Mutations at the interface of a nanobody with pullulanase

The nanobody covered a surface of pullulanase from Bacillales made up of a helix near the end of the target chain, the chain's first residues and neighbouring acidic loops. All structures and outcomes described here were computed, and experiments might show different effects on binding.

Target sequence: MIKITEFTVEKINDPFGILTGDRYEYMLELDVPEDDELYTETGVSVKVIFRVEDGNRGIVKYDLMDKATSQPMDFELEDDEYAAIESFCLSNLPEEA

Starting nanobody: QVQLVESGGGLVQAGDSLRVSCAGSGFTSSIIFTGWFRQAPGKEREFVASILATGDTKYADSVRGRFTISRDNAESMMYLQMNSLKPEDTAVYYCAATSEIVRSRERPENYEYWGQGTQVTVSS

Predicted starting complex, target first:
Amino acid sequence: MIKITEFTVEKINDPFGILTGDRYEYMLELDVPEDDELYTETGVSVKVIFRVEDGNRGIVKYDLMDKATSQPMDFELEDDEYAAIESFCLSNLPEEA
Amino acid sequence: QVQLVESGGGLVQAGDSLRVSCAGSGFTSSIIFTGWFRQAPGKEREFVASILATGDTKYADSVRGRFTISRDNAESMMYLQMNSLKPEDTAVYYCAATSEIVRSRERPENYEYWGQGTQVTVSS
């Protein structure tokens, strides 16, 4: 089972008011079991751009990366893994999200 | 510590409705999957339904259209409304939760926390 061990979240500025809703950048640090295909010795990070607006909340994009090198990993999340990250991001937004 | 307590089970007749509840305590922001499983005598524990904070829901085929999972964020409660109950729905119903990212929310082995269960018995 994969655990989120640390995260940061930062609201993305939209000074021109062009984007619909609010955008947040998450950096998630994952603890991946050695027997999982996502395992790396240095760890896995996930960068998530998360949108919040009335009636539309979710991941805009995500990037899986090696934590130490920031090199992109050539994997796609399975459906329930994606849903889990989406739920985590929704549940951890800064107040006033 | 995360604790889950089910309630609302009982004996009903086929065609009746029943609502079971799961009260959670000790939750952190890291709880990701929550849902219901059930176990009939002599059978393996099976997936019933799940709901995430996003409103994303999943139902076992055997209950789709009859059961509705919901949550009350203000009271840390999760509910399973069971309509058009059948004798085949007789089981111990378990509330489950996990803080982990899993490949499938439908597998009981992927859940860290379990309630003690509530018995639902549907007579014909």

Residues are numbered sequentially along each chain, without an antibody numbering scheme. In the starting model, the binding loops CDR1 and CDR2 lay along the target helix from Asp80 to Asn92, while CDR3 reached the start of that helix, the acidic loops and Met1 to Ile4. Each variant was made from, and compared with, the working design, meaning the best nanobody up to that point.

1. With S30T in CDR1, the modelled interface improved greatly. Ser30 had made no steady contact, whereas Thr30 packed against target Phe88 and hydrogen-bonded to Asn92. Threonine keeps a hydroxyl and adds a methyl group, which probably suited this pairing of a polar and an aromatic residue. Binder Ile32 also gained contact with Phe88, and binder Arg103 formed a salt bridge with target Glu81. This variant became the working design.

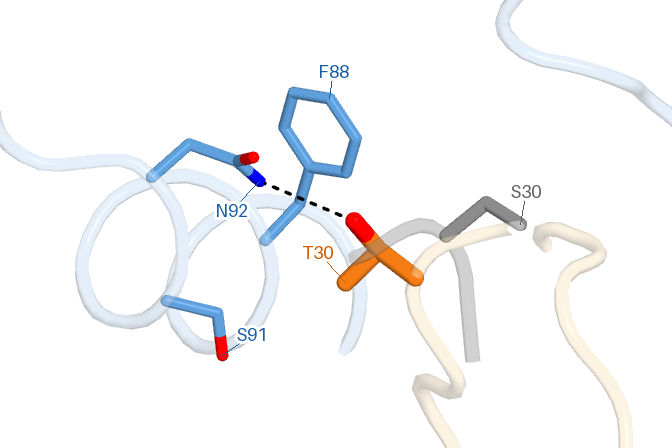
S30T near target Phe88, Ser91 and Asn92, with the old side chain in gray, the new one in orange and target residues in blue. Dashes in these pictures mark polar contacts in a single prediction; only those that persist from model to model count as bonds in the text.

2. S104D in CDR3 was predicted to be neutral and was not kept. Ser104 had only grazed target Asp80, and the aspartate placed a second negative charge close to it. A salt bridge gained between binder Glu100 and target Lys3 may have offset the repulsion.

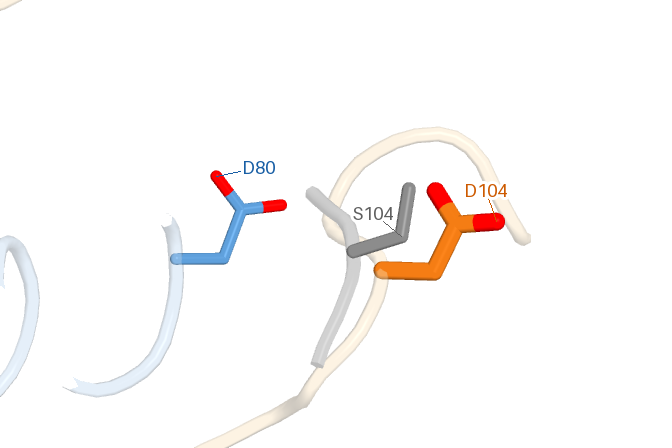
S104D beside target Asp80.

3. I101E in CDR3 was predicted to destabilize the complex severely. Ile101 had made a backbone hydrogen bond with target Ile2 and nestled among Ile2, Ile4, Glu81, Ala84 and Ile85, between strand and helix. The variant could not be placed reliably on the target. A carboxylate was probably ill suited to this largely nonpolar site with an acidic edge.

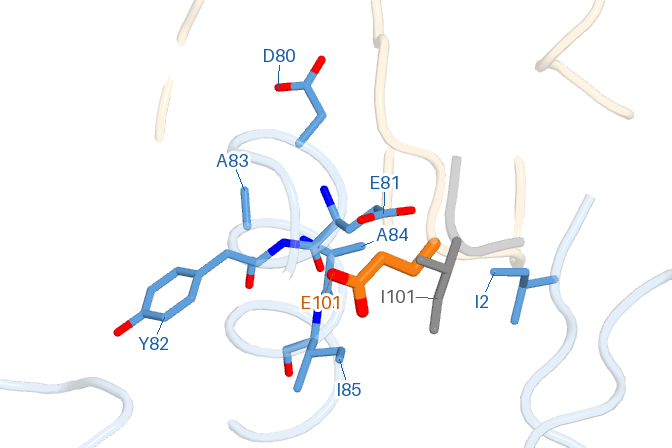
I101E laid onto the earlier pose, with target Ile2, Glu81, Ala84 and Ile85.

4. The CDR2 variant A53L was far inferior by the score. Ala53 had formed a backbone hydrogen bond with target Ser87, and no dependable binding mode emerged with leucine. Since leucine offers the same backbone groups, the likelier difficulty was its bulk so close to the helix.

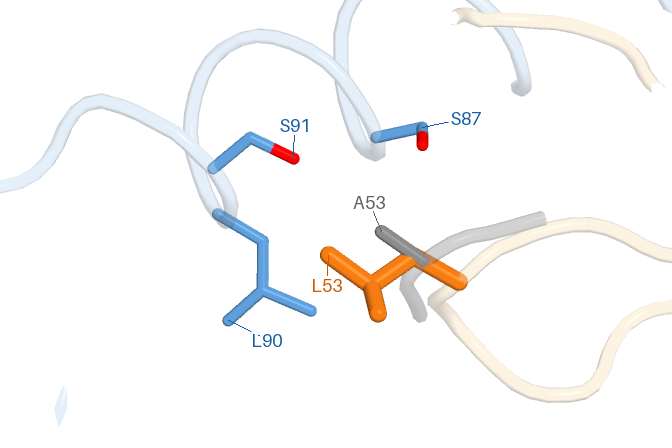
A53L with target Ser87, Leu90 and Ser91.

5. After V102K in CDR3, the modelled interface deteriorated sharply. Val102 had rested against target Met1, but the lysine variant's position was too uncertain to assign contacts. A long, charged side chain may have been a poor substitute for a compact, branched one immediately beside binder Ile101.

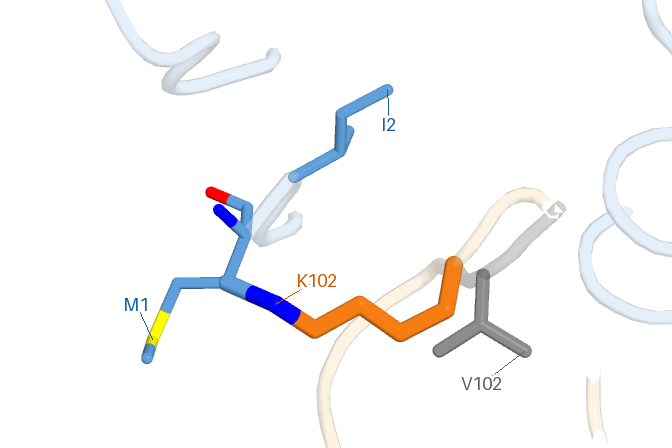
V102K with target Met1 and Ile2.

6. I101R in CDR3 was predicted to be strongly deleterious. The nanobody adopted a different pose, in which Arg101 lay against target Glu78, Asp79 and Tyr82 and made a backbone hydrogen bond with Asp79. The isoleucine's bond to target Ile2 and its packing between strand and helix were gone. Together with I101E, this suggested that the site disfavored charge of either sign.

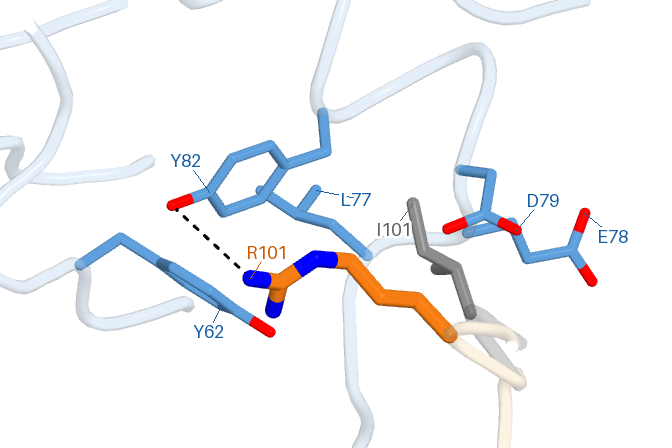
I101R with target Glu78, Asp79 and Tyr82, the old binder laid onto the new pose.

7. Combining R105G and Y111R in CDR3 was predicted to destabilize the complex greatly. Arg105 had held target Asp80 through a salt bridge, a backbone hydrogen bond and packing, while Tyr111 had no steady contact. The variant had no well-defined placement. Loss of Arg105 was the more obvious explanation, although the mutations were not separated.

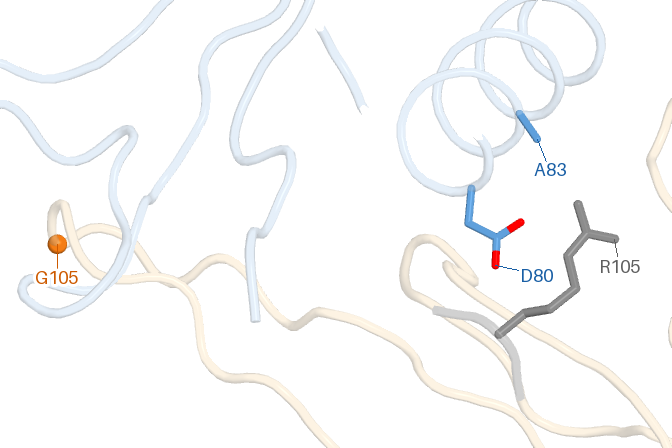
R105G laid onto the earlier pose, with target Asp80 and Ala83.

8. I32L in CDR1 left the score essentially unchanged and was not adopted. Leucine lay against target Ala84 and Phe88 as isoleucine had, suggesting that this nonpolar patch accepted either shape. Binder Val102 lost its contact with target Met1 at no evident cost.

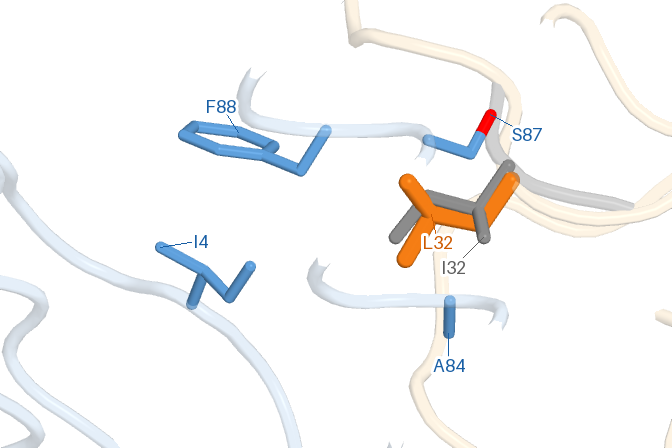
I32L with target Ile4, Ala84, Ser87 and Phe88.

9. The variant carrying V102R and N110H, both in CDR3, was markedly inferior by the score. Val102 and Asn110 had both touched target Met1, and their replacements yielded no trustworthy pose. The result resembled V102K and was consistent with a long, positive side chain being unsuitable at 102, though His110 may also have contributed.

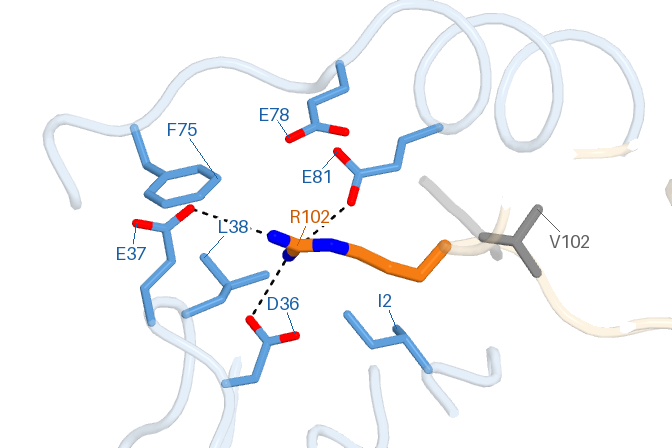
V102R with target Ile2, Asp36, Glu37, Glu78 and Glu81.

10. L52G in CDR2 was predicted to be deleterious. Leu52 had covered target Ala83 and Ser87, whereas glycine only brushed Ser87. Nearby binder residues rearranged their contacts: Ile32 gained a backbone hydrogen bond to Ser87, Ala53 packed against that serine in place of Thr54, and Phe33 exchanged target Asp80 for Ala83. These adjustments apparently did not make up for the missing nonpolar side chain.

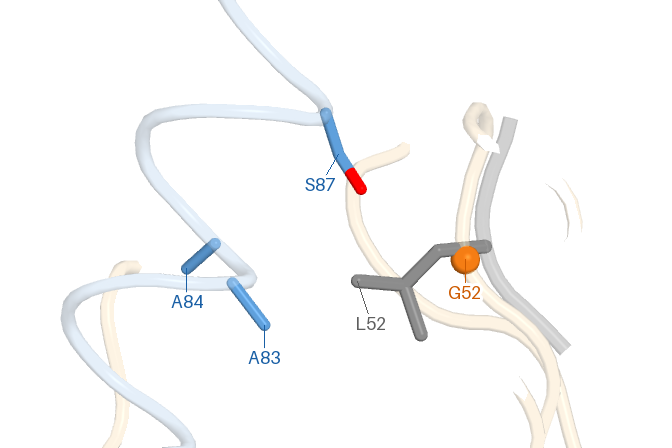
L52G with target Ala83, Ala84 and Ser87.

11. With T30V in CDR1 and R105Y in CDR3, the modelled interface deteriorated greatly. Valine lacked the hydroxyl available to Thr30 for bonding with target Asn92, and tyrosine lacked the charge that had paired Arg105 with target Asp80. No reliable pose was obtained, and this variant alone could not show which loss mattered.

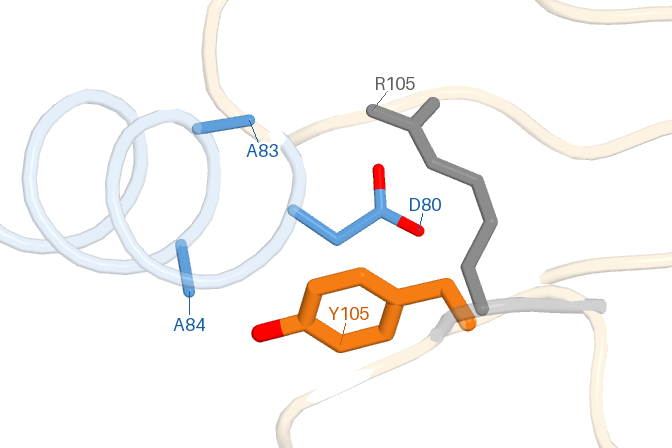
R105Y laid onto the earlier pose, with target Asp80, Ala83 and Ala84.

12. E100L in CDR3 was predicted to be beneficial and entered the working design. Leu100 lay against target Met1 and Lys3, as Glu100 had, while binder Val102 lost its packing with Met1. The contacts alone did not explain the gain. An uncharged side chain may have better matched the methionine and the hydrocarbon part of the lysine, and been easier to shield from water.

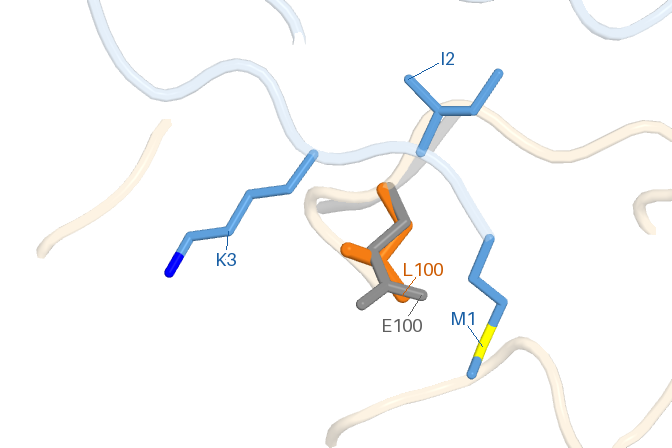
E100L with target Met1, Ile2 and Lys3.

13. L52I in CDR2 together with R105V in CDR3 was predicted to be highly deleterious. Leu52 had contacted target Ala83 and Ser87, and Arg105 had engaged Asp80, but the variant could not be positioned with confidence. Valine could not supply the salt bridge, and isoleucine's branching near the backbone may have fitted the helix poorly. Neither effect was isolated.

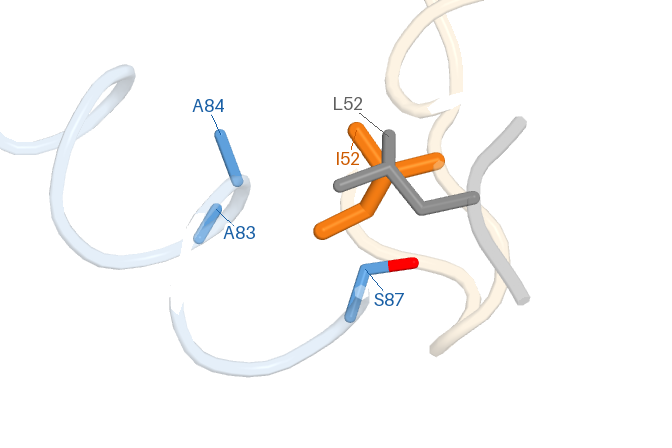
L52I with target Ala83, Ala84 and Ser87.

14. The CDR2 mutation L52N gave a variant far inferior by the score. Where leucine had rested on target Ala83 and Ser87, asparagine produced no credible arrangement. The penalty exceeded that of glycine, perhaps because burying a polar amide there cost more than leaving a gap.

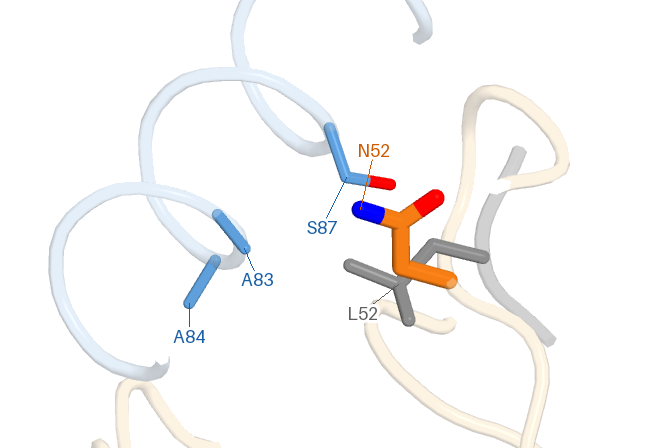
L52N laid onto the earlier pose, with target Ala83, Ala84 and Ser87.

15. R105Y alone was predicted to destabilize the complex severely. Without the CDR3 arginine that had paired with target Asp80, the nanobody found no settled pose. This mutation was therefore sufficient to account for variant 11, leaving the effect of T30V unknown. Every variant lacking Arg105 had fared very poorly, which pointed to the importance of that charge pair.

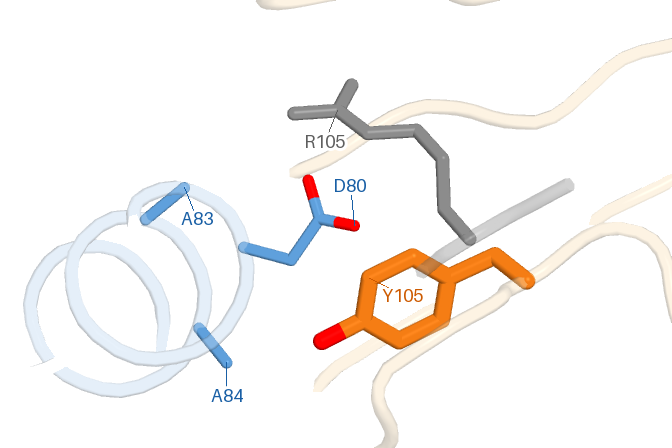
R105Y with target Asp80, Ala83 and Ala84.

16. L100Y in CDR3 was predicted to be neutral, so the working design retained leucine. Tyr100 kept the packing against target Met1 and Lys3. The position seemed to accept either an aliphatic or an aromatic side chain, with no advantage from the larger ring.

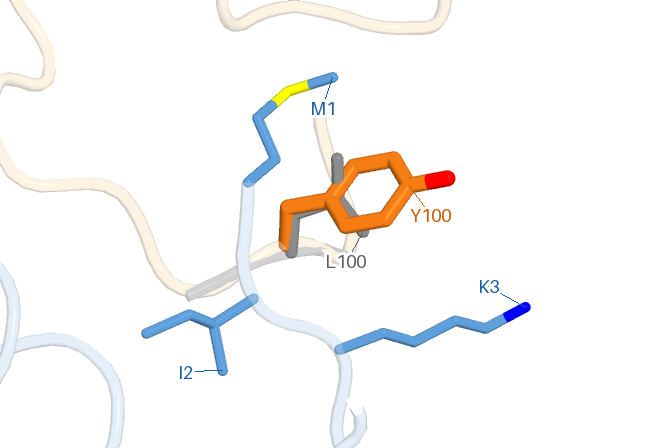
L100Y with target Met1, Ile2 and Lys3.

17. When I32G in CDR1 was paired with I101T in CDR3, the modelled interface deteriorated drastically. Glycine removed the side chain that had covered target Ala84 and Phe88, and threonine put a smaller, more polar group at the position that had reached Ile2, Ile4 and Ile85. The resulting pose was uncertain. Reduced nonpolar packing was a plausible cause, but it could not be assigned to either mutation.

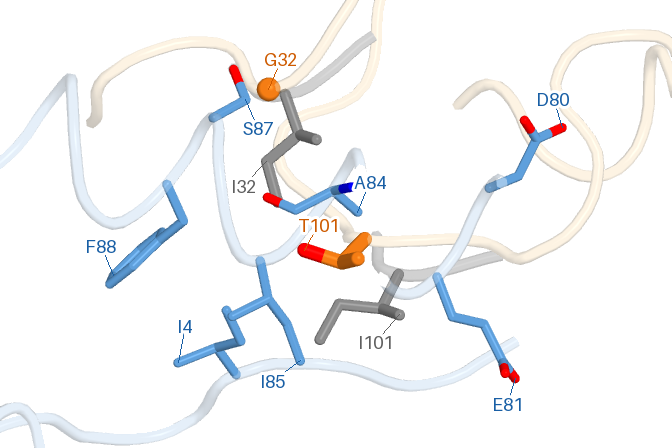
I101T and I32G laid onto the earlier pose, with target Ile4, Ala84, Ile85 and Phe88.

18. The variant with V102I and R103K in CDR3 was superior by the score and became the working design. Val102 had only skimmed target Asp80 and Glu81, whereas Ile102 made a backbone-to-backbone hydrogen bond with Glu81. Lys103 preserved the arginine's salt bridges to target Asp36 and Glu81 and its packing against Glu81, but lost the bridge to Glu78. The new backbone bond suggested a better seated loop, though neither mutation could be credited alone.

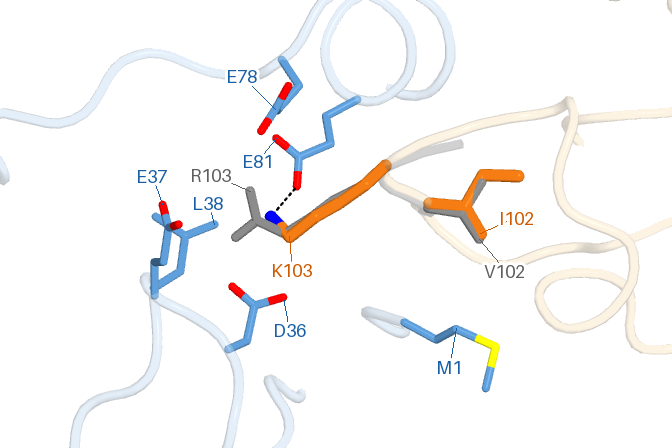
R103K and V102I with target Met1, Asp36, Glu78 and Glu81.

The best design overall was variant 18, which carried S30T, E100L, V102I and R103K. It was far superior to the starting nanobody by the score, and its interface was predicted with confidence.

Final nanobody: QVQLVESGGGLVQAGDSLRVSCAGSGFTSTIIFTGWFRQAPGKEREFVASILATGDTKYADSVRGRFTISRDNAESMMYLQMNSLKPEDTAVYYCAATSLIIKSRERPENYEYWGQGTQVTVSS

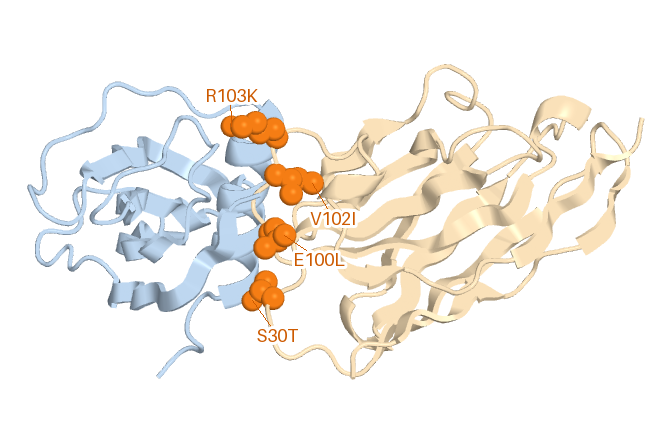
The final complex, with the target in pale blue, the nanobody in pale orange and the side chains that differ from the start as orange spheres.

Overall, the predictions favored a binder with nonpolar packing along the target helix and first strand, and positive charges facing the acidic residues. In CDR3, this meant Ile101 between strand and helix, Arg105 against target Asp80, and a basic residue at 103 facing target Asp36 and Glu81. Leucine or tyrosine suited position 100, and a branched nonpolar residue suited 102. In CDR1 and CDR2, the models favored Thr30 beside target Phe88 and Asn92, isoleucine or leucine at 32, leucine at 52 and a small residue at 53. Binder Phe33 and Thr54 also lay against the helix but were never varied.

The predictions argued against charge at 101, a long basic side chain at 102, replacement of Arg105, added bulk at 53, and removal of the side chain or introduction of a polar one at 52.